# A nanobody against an AraC family regulator

The surface we are looking at is a largely helical face of an AraC family transcriptional regulator from Bacillota, where tyrosines and aliphatic side chains lie among histidines and charged groups. The binder covering it is a nanobody. All structures and binding effects here were computed, and none was measured.

The target sequence: DSLWVCRIKKYLIQILGMLEEMNHSSEKSPVNLALEYIHINYSDKIRLEDLTRCAHFNRVSLNKSFQDLCGCTAMAYLLAYRLKVAESLLTHTDMSLSEVARATGFEYDTYFIKQFTAKRGMTPTEFRNTSREFAKCQ

The starting nanobody: QVQLVESGGGLVQPGGSLRLSCVASGFTFRIFEMNWFRQAPGKEREFVAGVLPFGGVTYYADSVKGRFTVSRDDAKNTVYLQMNSLKPEDTGVYYCKREHIVTGASLWGQGTQVTVSS

This is the structural model for those sequences.
């Protein structure tokens, strides 16, 4: 189906982006290395240890850097990024809630729904229905 | 001082092209979502296009899909909107907006006028 082609194209773009960033990574700050890791790998399981290893920082130093730069911890930034991608998928695709959760790195649908609802003030289903209702009126 | 400055607007004939730029200063550009909005006379601002940090995720209003392309250059603190196949209904003031992806806090630029007419 056409969805698998889109998934393959996504992975290829991610691989090319990773290769280009590896060519430049020796000159980047530790927080930028962790940010790049998040932006490339958000759909996969990420533990804080993955970020500290990538950045060559301990947890305290990494989270201080994220607090100074982003106003939040490293894992809070990851959550926020995943939810923004989920909003796009809900608006622009017919993916089920389970598919959206998996594509954005959530292991459990209930946790995805809880976090999305907390951030947006409505459930993922309500958000999708609202987005499609506005599109019909346009 | 934190600023977003749009440029690149102007008068263009239907079917023509324009490239808008929004130059950011005074904040760490690469961690913000960047969006373009537009406002026609007598109407509310409407979403046009957006790009998440890193630049790999973009999204567009249905009315501009296939004609407009948003991109960002984090080294230059700049977001772009390439507008092709312009129509009279694309006329309006185009605004750049940054949004903090964690808090939702936003900042708007002053806008640049785009006019599409023969």
């Amino acid at each position: 189906d056409s969805l698998w082609v889109c998934r393959i194209k996504k992975y290829l773009i991610q691989i090319l982006g990773m290769l280009e960033e590896m060519n430049h990574s020796s000159e980047k700050s530790p927080v930028n290395l962790a940010l790049e890791y998040i932006h490339i790998n958000y759909s996969d399981k990420i533990r804080l240890e993955d970020l500290t290893r990538c950045a060559h920082f301990n947890r305290v130093s990494l989270n201080k850097s994220f607090q100074d730069l982003c106003g939040c911890t490293a894992m809070a930034y990851l959550l926020a990024y995943r939810l923004k991608v989920a909003e796009s998928l809900l608006t622009h695709t017919d993916m089920s809630l389970s598919e959206v959760a998996r594509a954005t790195g959530f292991e459990y649908d209930t946790y995805f729904i809880k976090q999305f609802t907390a951030k947006r003030g409505m459930t993922p289903t309500e958000f999708r229905n609202t987005s499609r209702e506005f599109a019909k009126c346009q | 001082q934190v600023q977003l400055v749009e440029s690149g607007g102007g008068l263009v004939q239907p079917g023509g092209s324009l490239r808008l730029s929004c130059v950011a200063s005074g904040f760490t550009f690469r961690i913000f979502e960047m969006n373009w909005f537009r406002q026609a006379p007598g109407k509310e601002r409407e979403f046009v296009a957006g790009v998440l940090p890193f630049g790999g995720v973009t999204y567009y209003a249905d009315s501009v899909k296939g004609r407009f392309t948003v991109s960002r250059d984090d080294a230059k603190n700049t977001v772009y909107l390439q507008m092709n196949s312009l129509k009279p209904e694309d006329t309006g003031v185009y605004y750049c907006k940054r949004e903090h992806i964690v808090t939702g806090a936003s900042l708007w630029g002053q806008g640049t006028q785009v006019t599409v007419s023969s």

Numbering runs sequentially along each chain, without an antibody scheme. I will refer to nanobody residues by position, and reserve labels such as K84 for the target.

At the start, CDR1 lay against N32, L69 and C70, CDR2 reached from H39 across Y81 and V85 to H92, and CDR3 touched C72, Y77 and K119. Glutamates at positions 33 and 99 both paired with K84. Each mutant was made from the best design so far, the incumbent, and compared with it.

## L to F at position 52, V to R at position 57

In this mutant, the predicted interaction with the target was strengthened. Both substitutions were in CDR2. The phenylalanine lay against Y81, K84 and V85, as the leucine had, perhaps covering them more fully with its ring. At position 57, valine had grazed Y81 and V85, and arginine now brushed Y42, V85 and L89. We cannot divide the credit, and both went into the new incumbent.

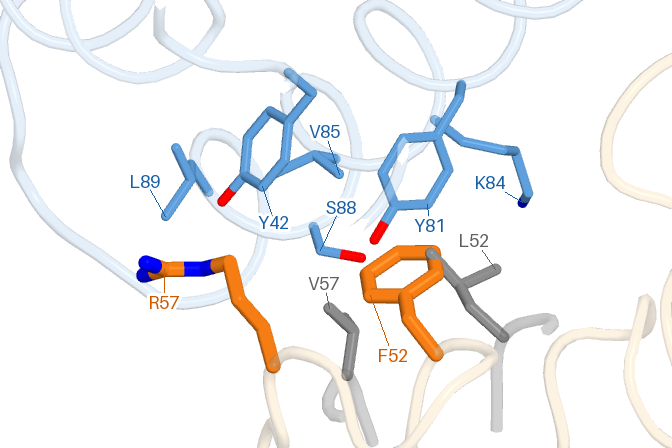
L to F at position 52 and V to R at position 57, with old side chains gray, new ones orange, and target residues including Y81, K84, V85 and L89 blue. These views use one predicted model apiece and draw its polar contacts as dashes; the text goes by what most predictions agree on, which may be fewer bonds.

## R to Q at position 30, F to V at position 52

The interface after these substitutions was plausibly far less stable, and the model found no reliable placement for the nanobody. The CDR1 arginine had only skimmed N32, whereas the phenylalanine had covered Y81, K84 and V85. Losing the ring is the more obvious suspect, though the pair left that unsettled.

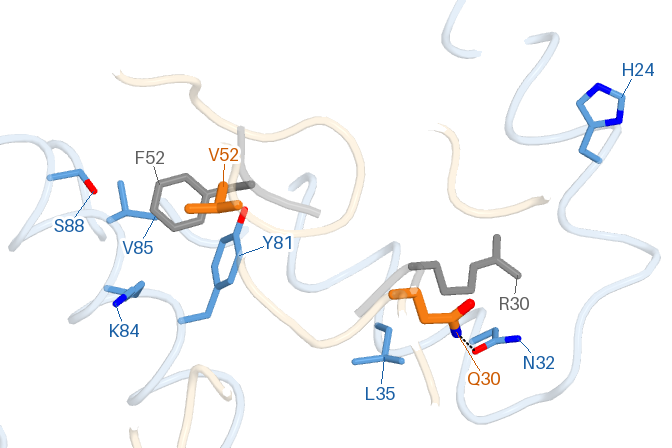
R to Q at position 30 and F to V at position 52, with the target's N32, Y81, K84 and V85.

## R to Q at position 30, E to K at position 99

Predicted binding worsened sharply, again without a trustworthy pose. The CDR3 glutamate had formed a salt bridge with K84, and a lysine there might repel that same partner. But the glutamine at position 30 had now appeared in two heavy losses, so it could also have been responsible.

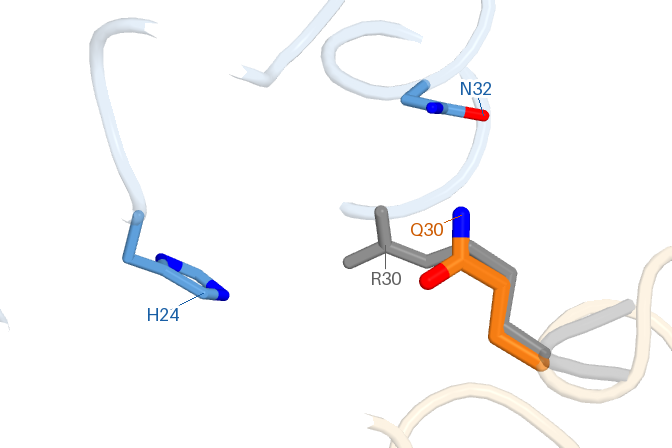
R to Q at position 30 near the target's H24 and N32, with the mutant laid onto the earlier pose.

## P to L at position 53

In the leucine mutant, the modelled interaction was greatly weakened. The CDR2 proline had rested on H39 and hydrogen-bonded to it through the backbone. The nanobody now shifted, the leucine landed on C70 and Y77, and contacts with L69 and H92 disappeared. Proline restricts the backbone, so it may have been holding the loop in a shape that fitted.

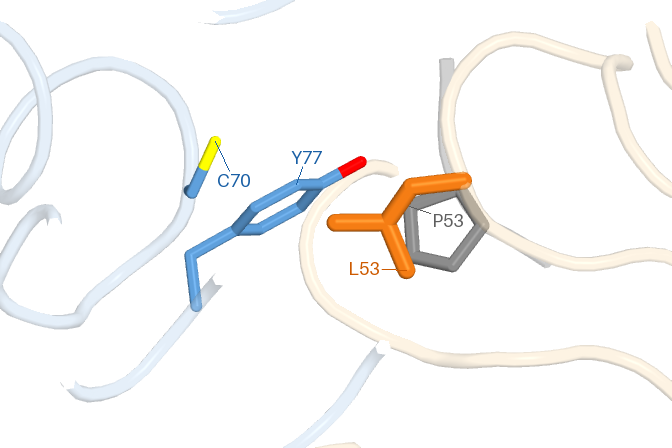
P to L at position 53 beside the target's C70 and Y77, with the old binder laid onto the new pose.

## F to Y at position 52

The interface after this substitution was plausibly as stable as before. Tyrosine kept the packing on Y81 and V85 but lost that on K84, while framework position 44 picked up Q138. Apparently the site had room for a hydroxyl and little use for it. The incumbent kept phenylalanine.

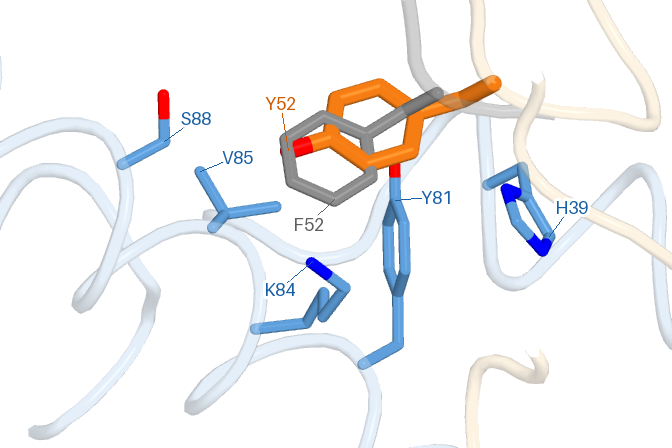
F to Y at position 52, with the target's Y81, K84, V85 and S88.

## E to F at position 99, H to Y at position 100

Predicted binding held. Phenylalanine gave up the salt bridge and scarcely reached K84. Next door in CDR3, tyrosine packed against C70 and hydrogen-bonded to its backbone, where histidine had made only glancing contact. Either one change offset the other or neither mattered much, but that salt bridge was dispensable in this combination. Neither substitution was kept.

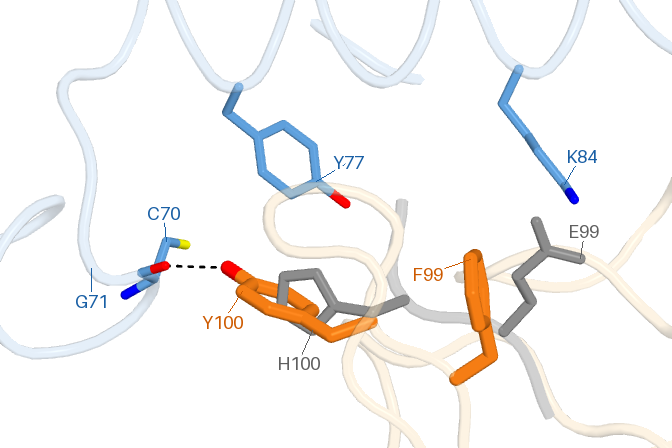
E to F at position 99 and H to Y at position 100, with the target's C70, Y77 and K84.

## E to W at position 99, V to W at position 102

In the double tryptophan mutant, the computed interaction was severely weakened, and no convincing complex emerged. The CDR3 valine had nestled among C72, Y77 and A80, with a backbone hydrogen bond to K119. Since position 99 had just accepted a ring, I suspect crowding at position 102, although tryptophan could have been too large at either.

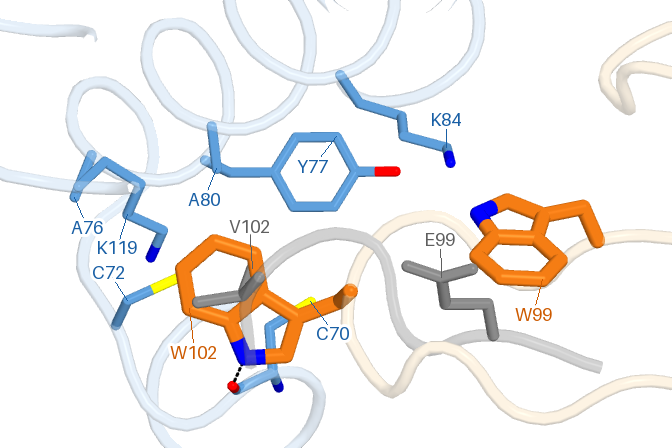
E to W at position 99 and V to W at position 102, with the target's C72, Y77, A80, K84 and K119.

## P to V at position 53

The interface after this substitution was plausibly much less stable, with no dependable pose to inspect. Valine is close to proline in size and also nonpolar, so those properties alone did not seem to suffice beside H39. That pointed again to the shape of the backbone.

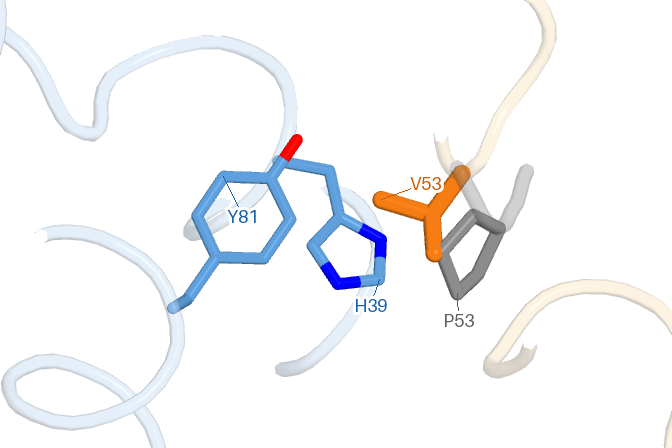
P to V at position 53, with the target's H39 and Y81.

## E to M at position 33, V to G at position 102

Binding was predicted to worsen greatly, and the model could not settle on a placement. Methionine removed the charge with which CDR1 had paired with K84. Glycine removed the side chain between C72, Y77 and A80, and probably loosened CDR3 as well. Either could have done the damage.

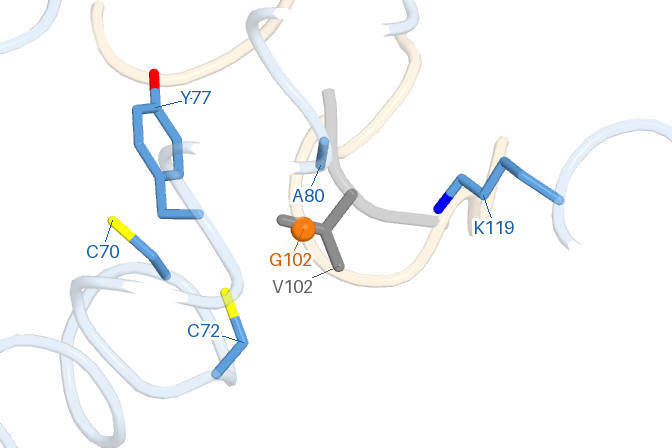
V to G at position 102, with the target's C72, Y77, A80 and K119.

## P to K at position 53

In the lysine mutant, the predicted interaction was drastically weakened, and the pose was uncertain. A long, charged side chain had replaced the compact ring against H39. Because uncharged replacements had also fared badly, losing proline explained this more simply than gaining a charge.

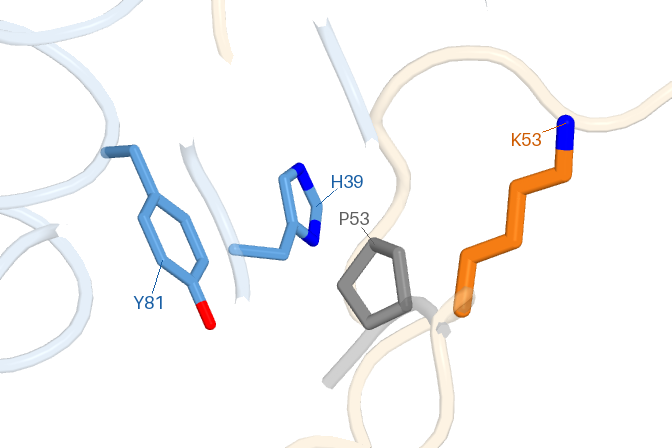
P to K at position 53 near the target's H39 and Y81, with the mutant laid onto the earlier pose.

## Y to D at position 59, S to T at position 106

The interface after these substitutions was plausibly more stable. The CDR2 tyrosine had leaned on S88 and H92. Aspartate kept the H92 contact and hydrogen-bonded to S88, a natural partner for a carboxylate. Position 106, in CDR3, made no lasting target contact with either residue, so aspartate was the likelier contributor, though it was never tested alone.

Elsewhere, CDR1 gained packing on L35 and C70, while position 33 lost its salt bridge and position 53 its backbone hydrogen bond. Both substitutions were carried into the new incumbent.

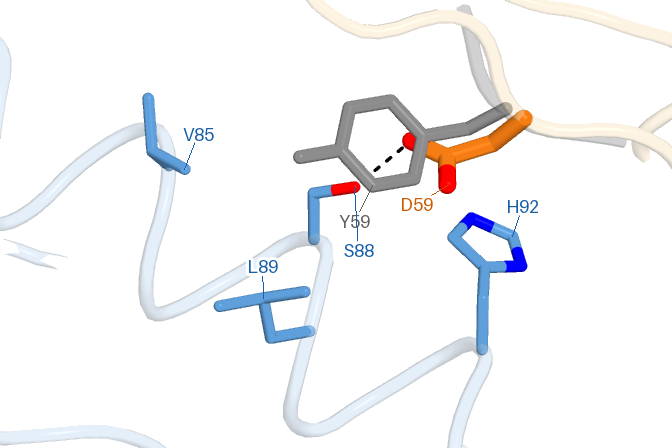
Y to D at position 59, with the target's S88, L89 and H92.

## P to A at position 53, V to L at position 102

Modelled binding worsened substantially, and the nanobody moved. Proline had been packing on H39 and Y81, whereas alanine made a backbone hydrogen bond to Y77. Leucine kept C72 and reached A76, but lost Y77 and the bond to K119. CDR1 let go of N32, L35 and L69. Given the earlier mutants, removing proline could have been enough, so this told us little about leucine.

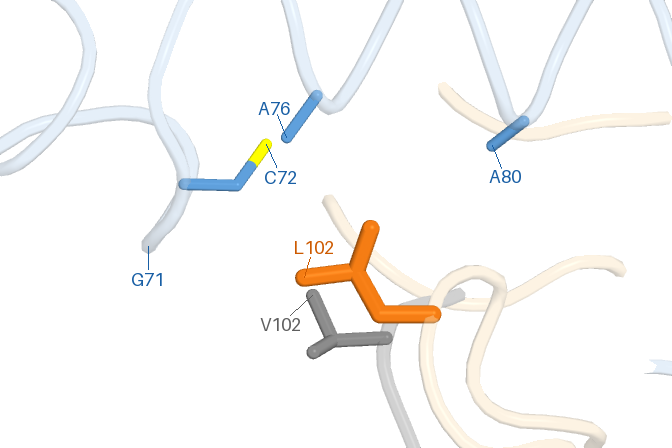
V to L at position 102 near the target's C72, A76 and A80, with the old binder laid onto the new pose.

## I to P at position 31, R to K at position 57

In this mutant, the predicted interaction was greatly weakened, and the pose shifted. The CDR1 isoleucine had spanned L35, L69, C70 and Y77, of which proline retained only C70. In the incumbent, the arginine at position 57 hydrogen-bonded to S88 and lay on L89, but lysine went to Y81 and V85 instead. Two possible anchors had been disturbed together.

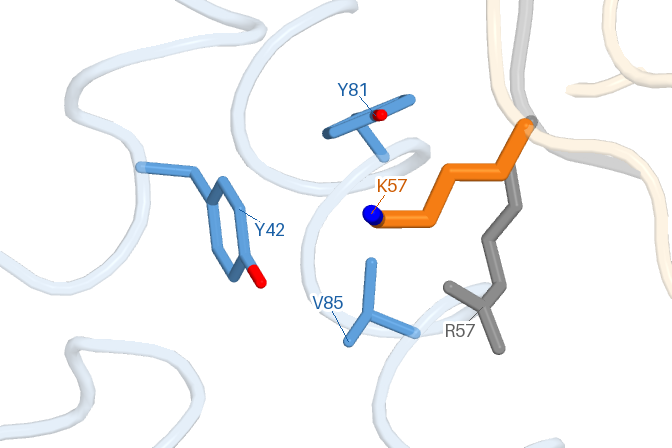
R to K at position 57 near the target's Y42, Y81 and V85, with the old binder laid onto the new pose.

## F to Y at position 52, F to W at position 54

The interface after this pair was plausibly far less stable. Tyrosine lost S88 but hydrogen-bonded to the backbone of K84. At position 54 in CDR2, phenylalanine had touched E36 and H39; tryptophan extended to N32 and L35 and added a hydrogen bond to H39. Meanwhile CDR1 lost its own packing on N32 and L35. As tyrosine had been neutral in an earlier incumbent, my reading is that tryptophan crowded CDR1 out.

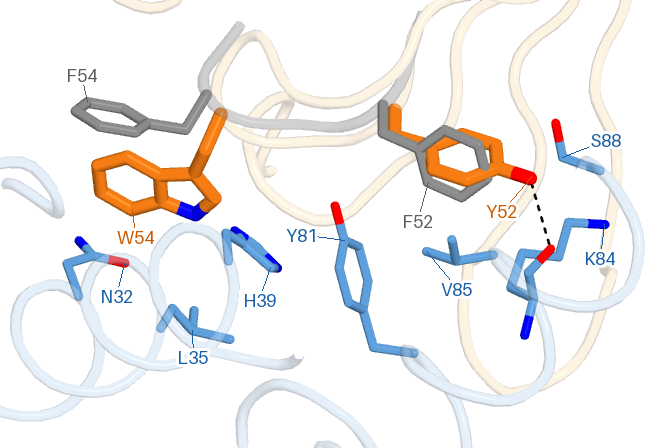
F to Y at position 52 and F to W at position 54, with the target's N32, L35, H39, Y81 and K84.

## F to V at position 52, R to H at position 57

Predicted binding worsened steeply, with another change of pose. Phenylalanine had covered Y81, K84, V85 and S88, and valine reached only Y81. Histidine preserved a hydrogen bond to S88 but lost L89. Valine at position 52 had now accompanied a large loss twice, which suggested a need for a broad side chain without isolating it.

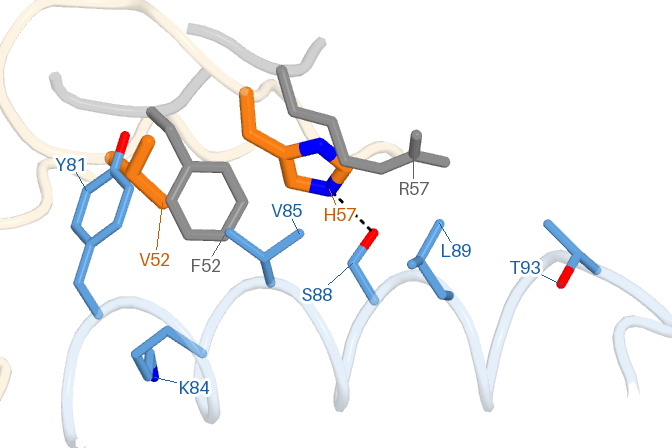
F to V at position 52 and R to H at position 57, with the target's Y81, K84, V85, S88 and L89.

## P to R at position 53, I to V at position 101

In this mutant, the computed interaction was severely weakened, and no credible pose remained. The proline against H39 and Y81 was gone, and the CDR3 isoleucine lying on Y77, Y81 and K84 had been shortened. The first change might well have sufficed, masking any effect of the second.

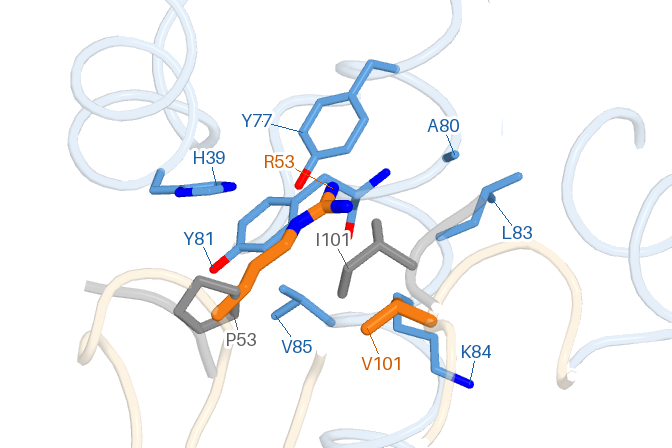
P to R at position 53 and I to V at position 101 near the target's H39, Y77, Y81 and K84, with the mutant laid onto the earlier pose.

## I to V at position 101, V to I at position 102

The interface after this exchange was plausibly much less stable. Valine at position 101 kept both tyrosines but no longer reached K84, while isoleucine at position 102 retained C72, Y77 and the backbone bond to K119. CDR1 lost N32, L35 and L69. The local contacts hardly explain so large an effect, though moving one methyl group may have changed how the nanobody sat.

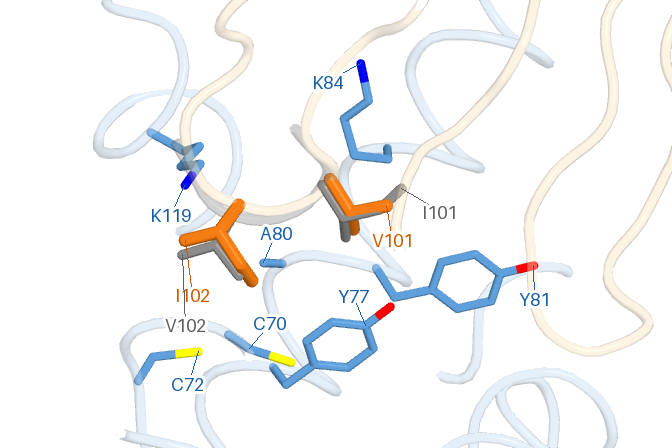
I to V at position 101 and V to I at position 102, with the target's C72, Y77, Y81, K84 and K119.

## F to S at position 54

Predicted binding improved. Serine gave up the ring's packing on E36, stayed against H39 and added a hydrogen bond to it. Tryptophan had made such a bond too, in a mutant that fared badly, so the benefit may have come from offering a polar partner without the bulk. This mutant became the incumbent.

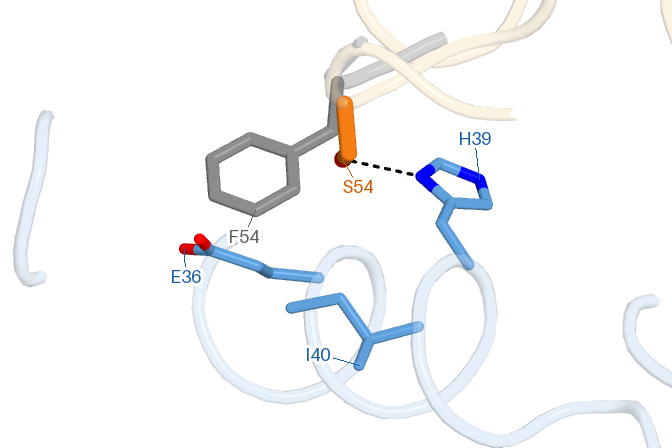
F to S at position 54, with the target's E36, H39 and I40.

## What this target wants from a binder

The best design overall was that serine mutant, with predicted binding far better than the start and a confidently modelled interface. It carried F at position 52, S at 54, R at 57, D at 59 and T at 106.

The final nanobody: QVQLVESGGGLVQPGGSLRLSCVASGFTFRIFEMNWFRQAPGKEREFVAGVFPSGGRTDYADSVKGRFTVSRDDAKNTVYLQMNSLKPEDTGVYYCKREHIVTGATLWGQGTQVTVSS

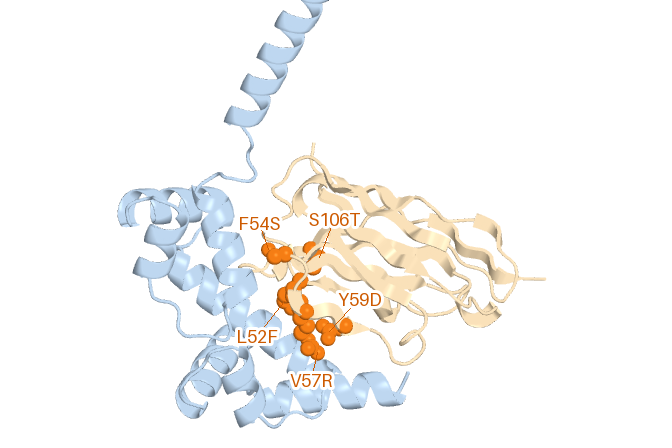
The whole final complex, with the target pale blue, the binder pale orange and side chains that differ from the start as orange spheres.

The predictions favored a nonpolar center. That meant an aromatic ring at position 52 over Y81, K84 and V85, isoleucine at 31 against L35, L69, C70 and Y77, and isoleucine at 101 with valine at 102 around Y77, their backbones bonded to K119. Most of this evidence came from paired substitutions. The firmest preference was for proline at position 53, where all three single replacements brought large predicted losses.

Around that center, the predictions favored polar partners: a small hydrogen-bonding residue at position 54 for H39, and arginine at 57 with aspartate at 59 for S88. Arginine at 30 ended up paired with E27. Glutamate at 99 paired with K84, but sat near the like-charged E87 and was replaceable in one combination.

On these predictions, I would avoid replacing the proline, shrinking positions 31, 52 or 101, resizing position 102, or putting tryptophan at 54. I would also distrust a new contact that came at the expense of CDR1, because its hold on N32 and L35 was repeatedly lost in mutants predicted to bind much worse.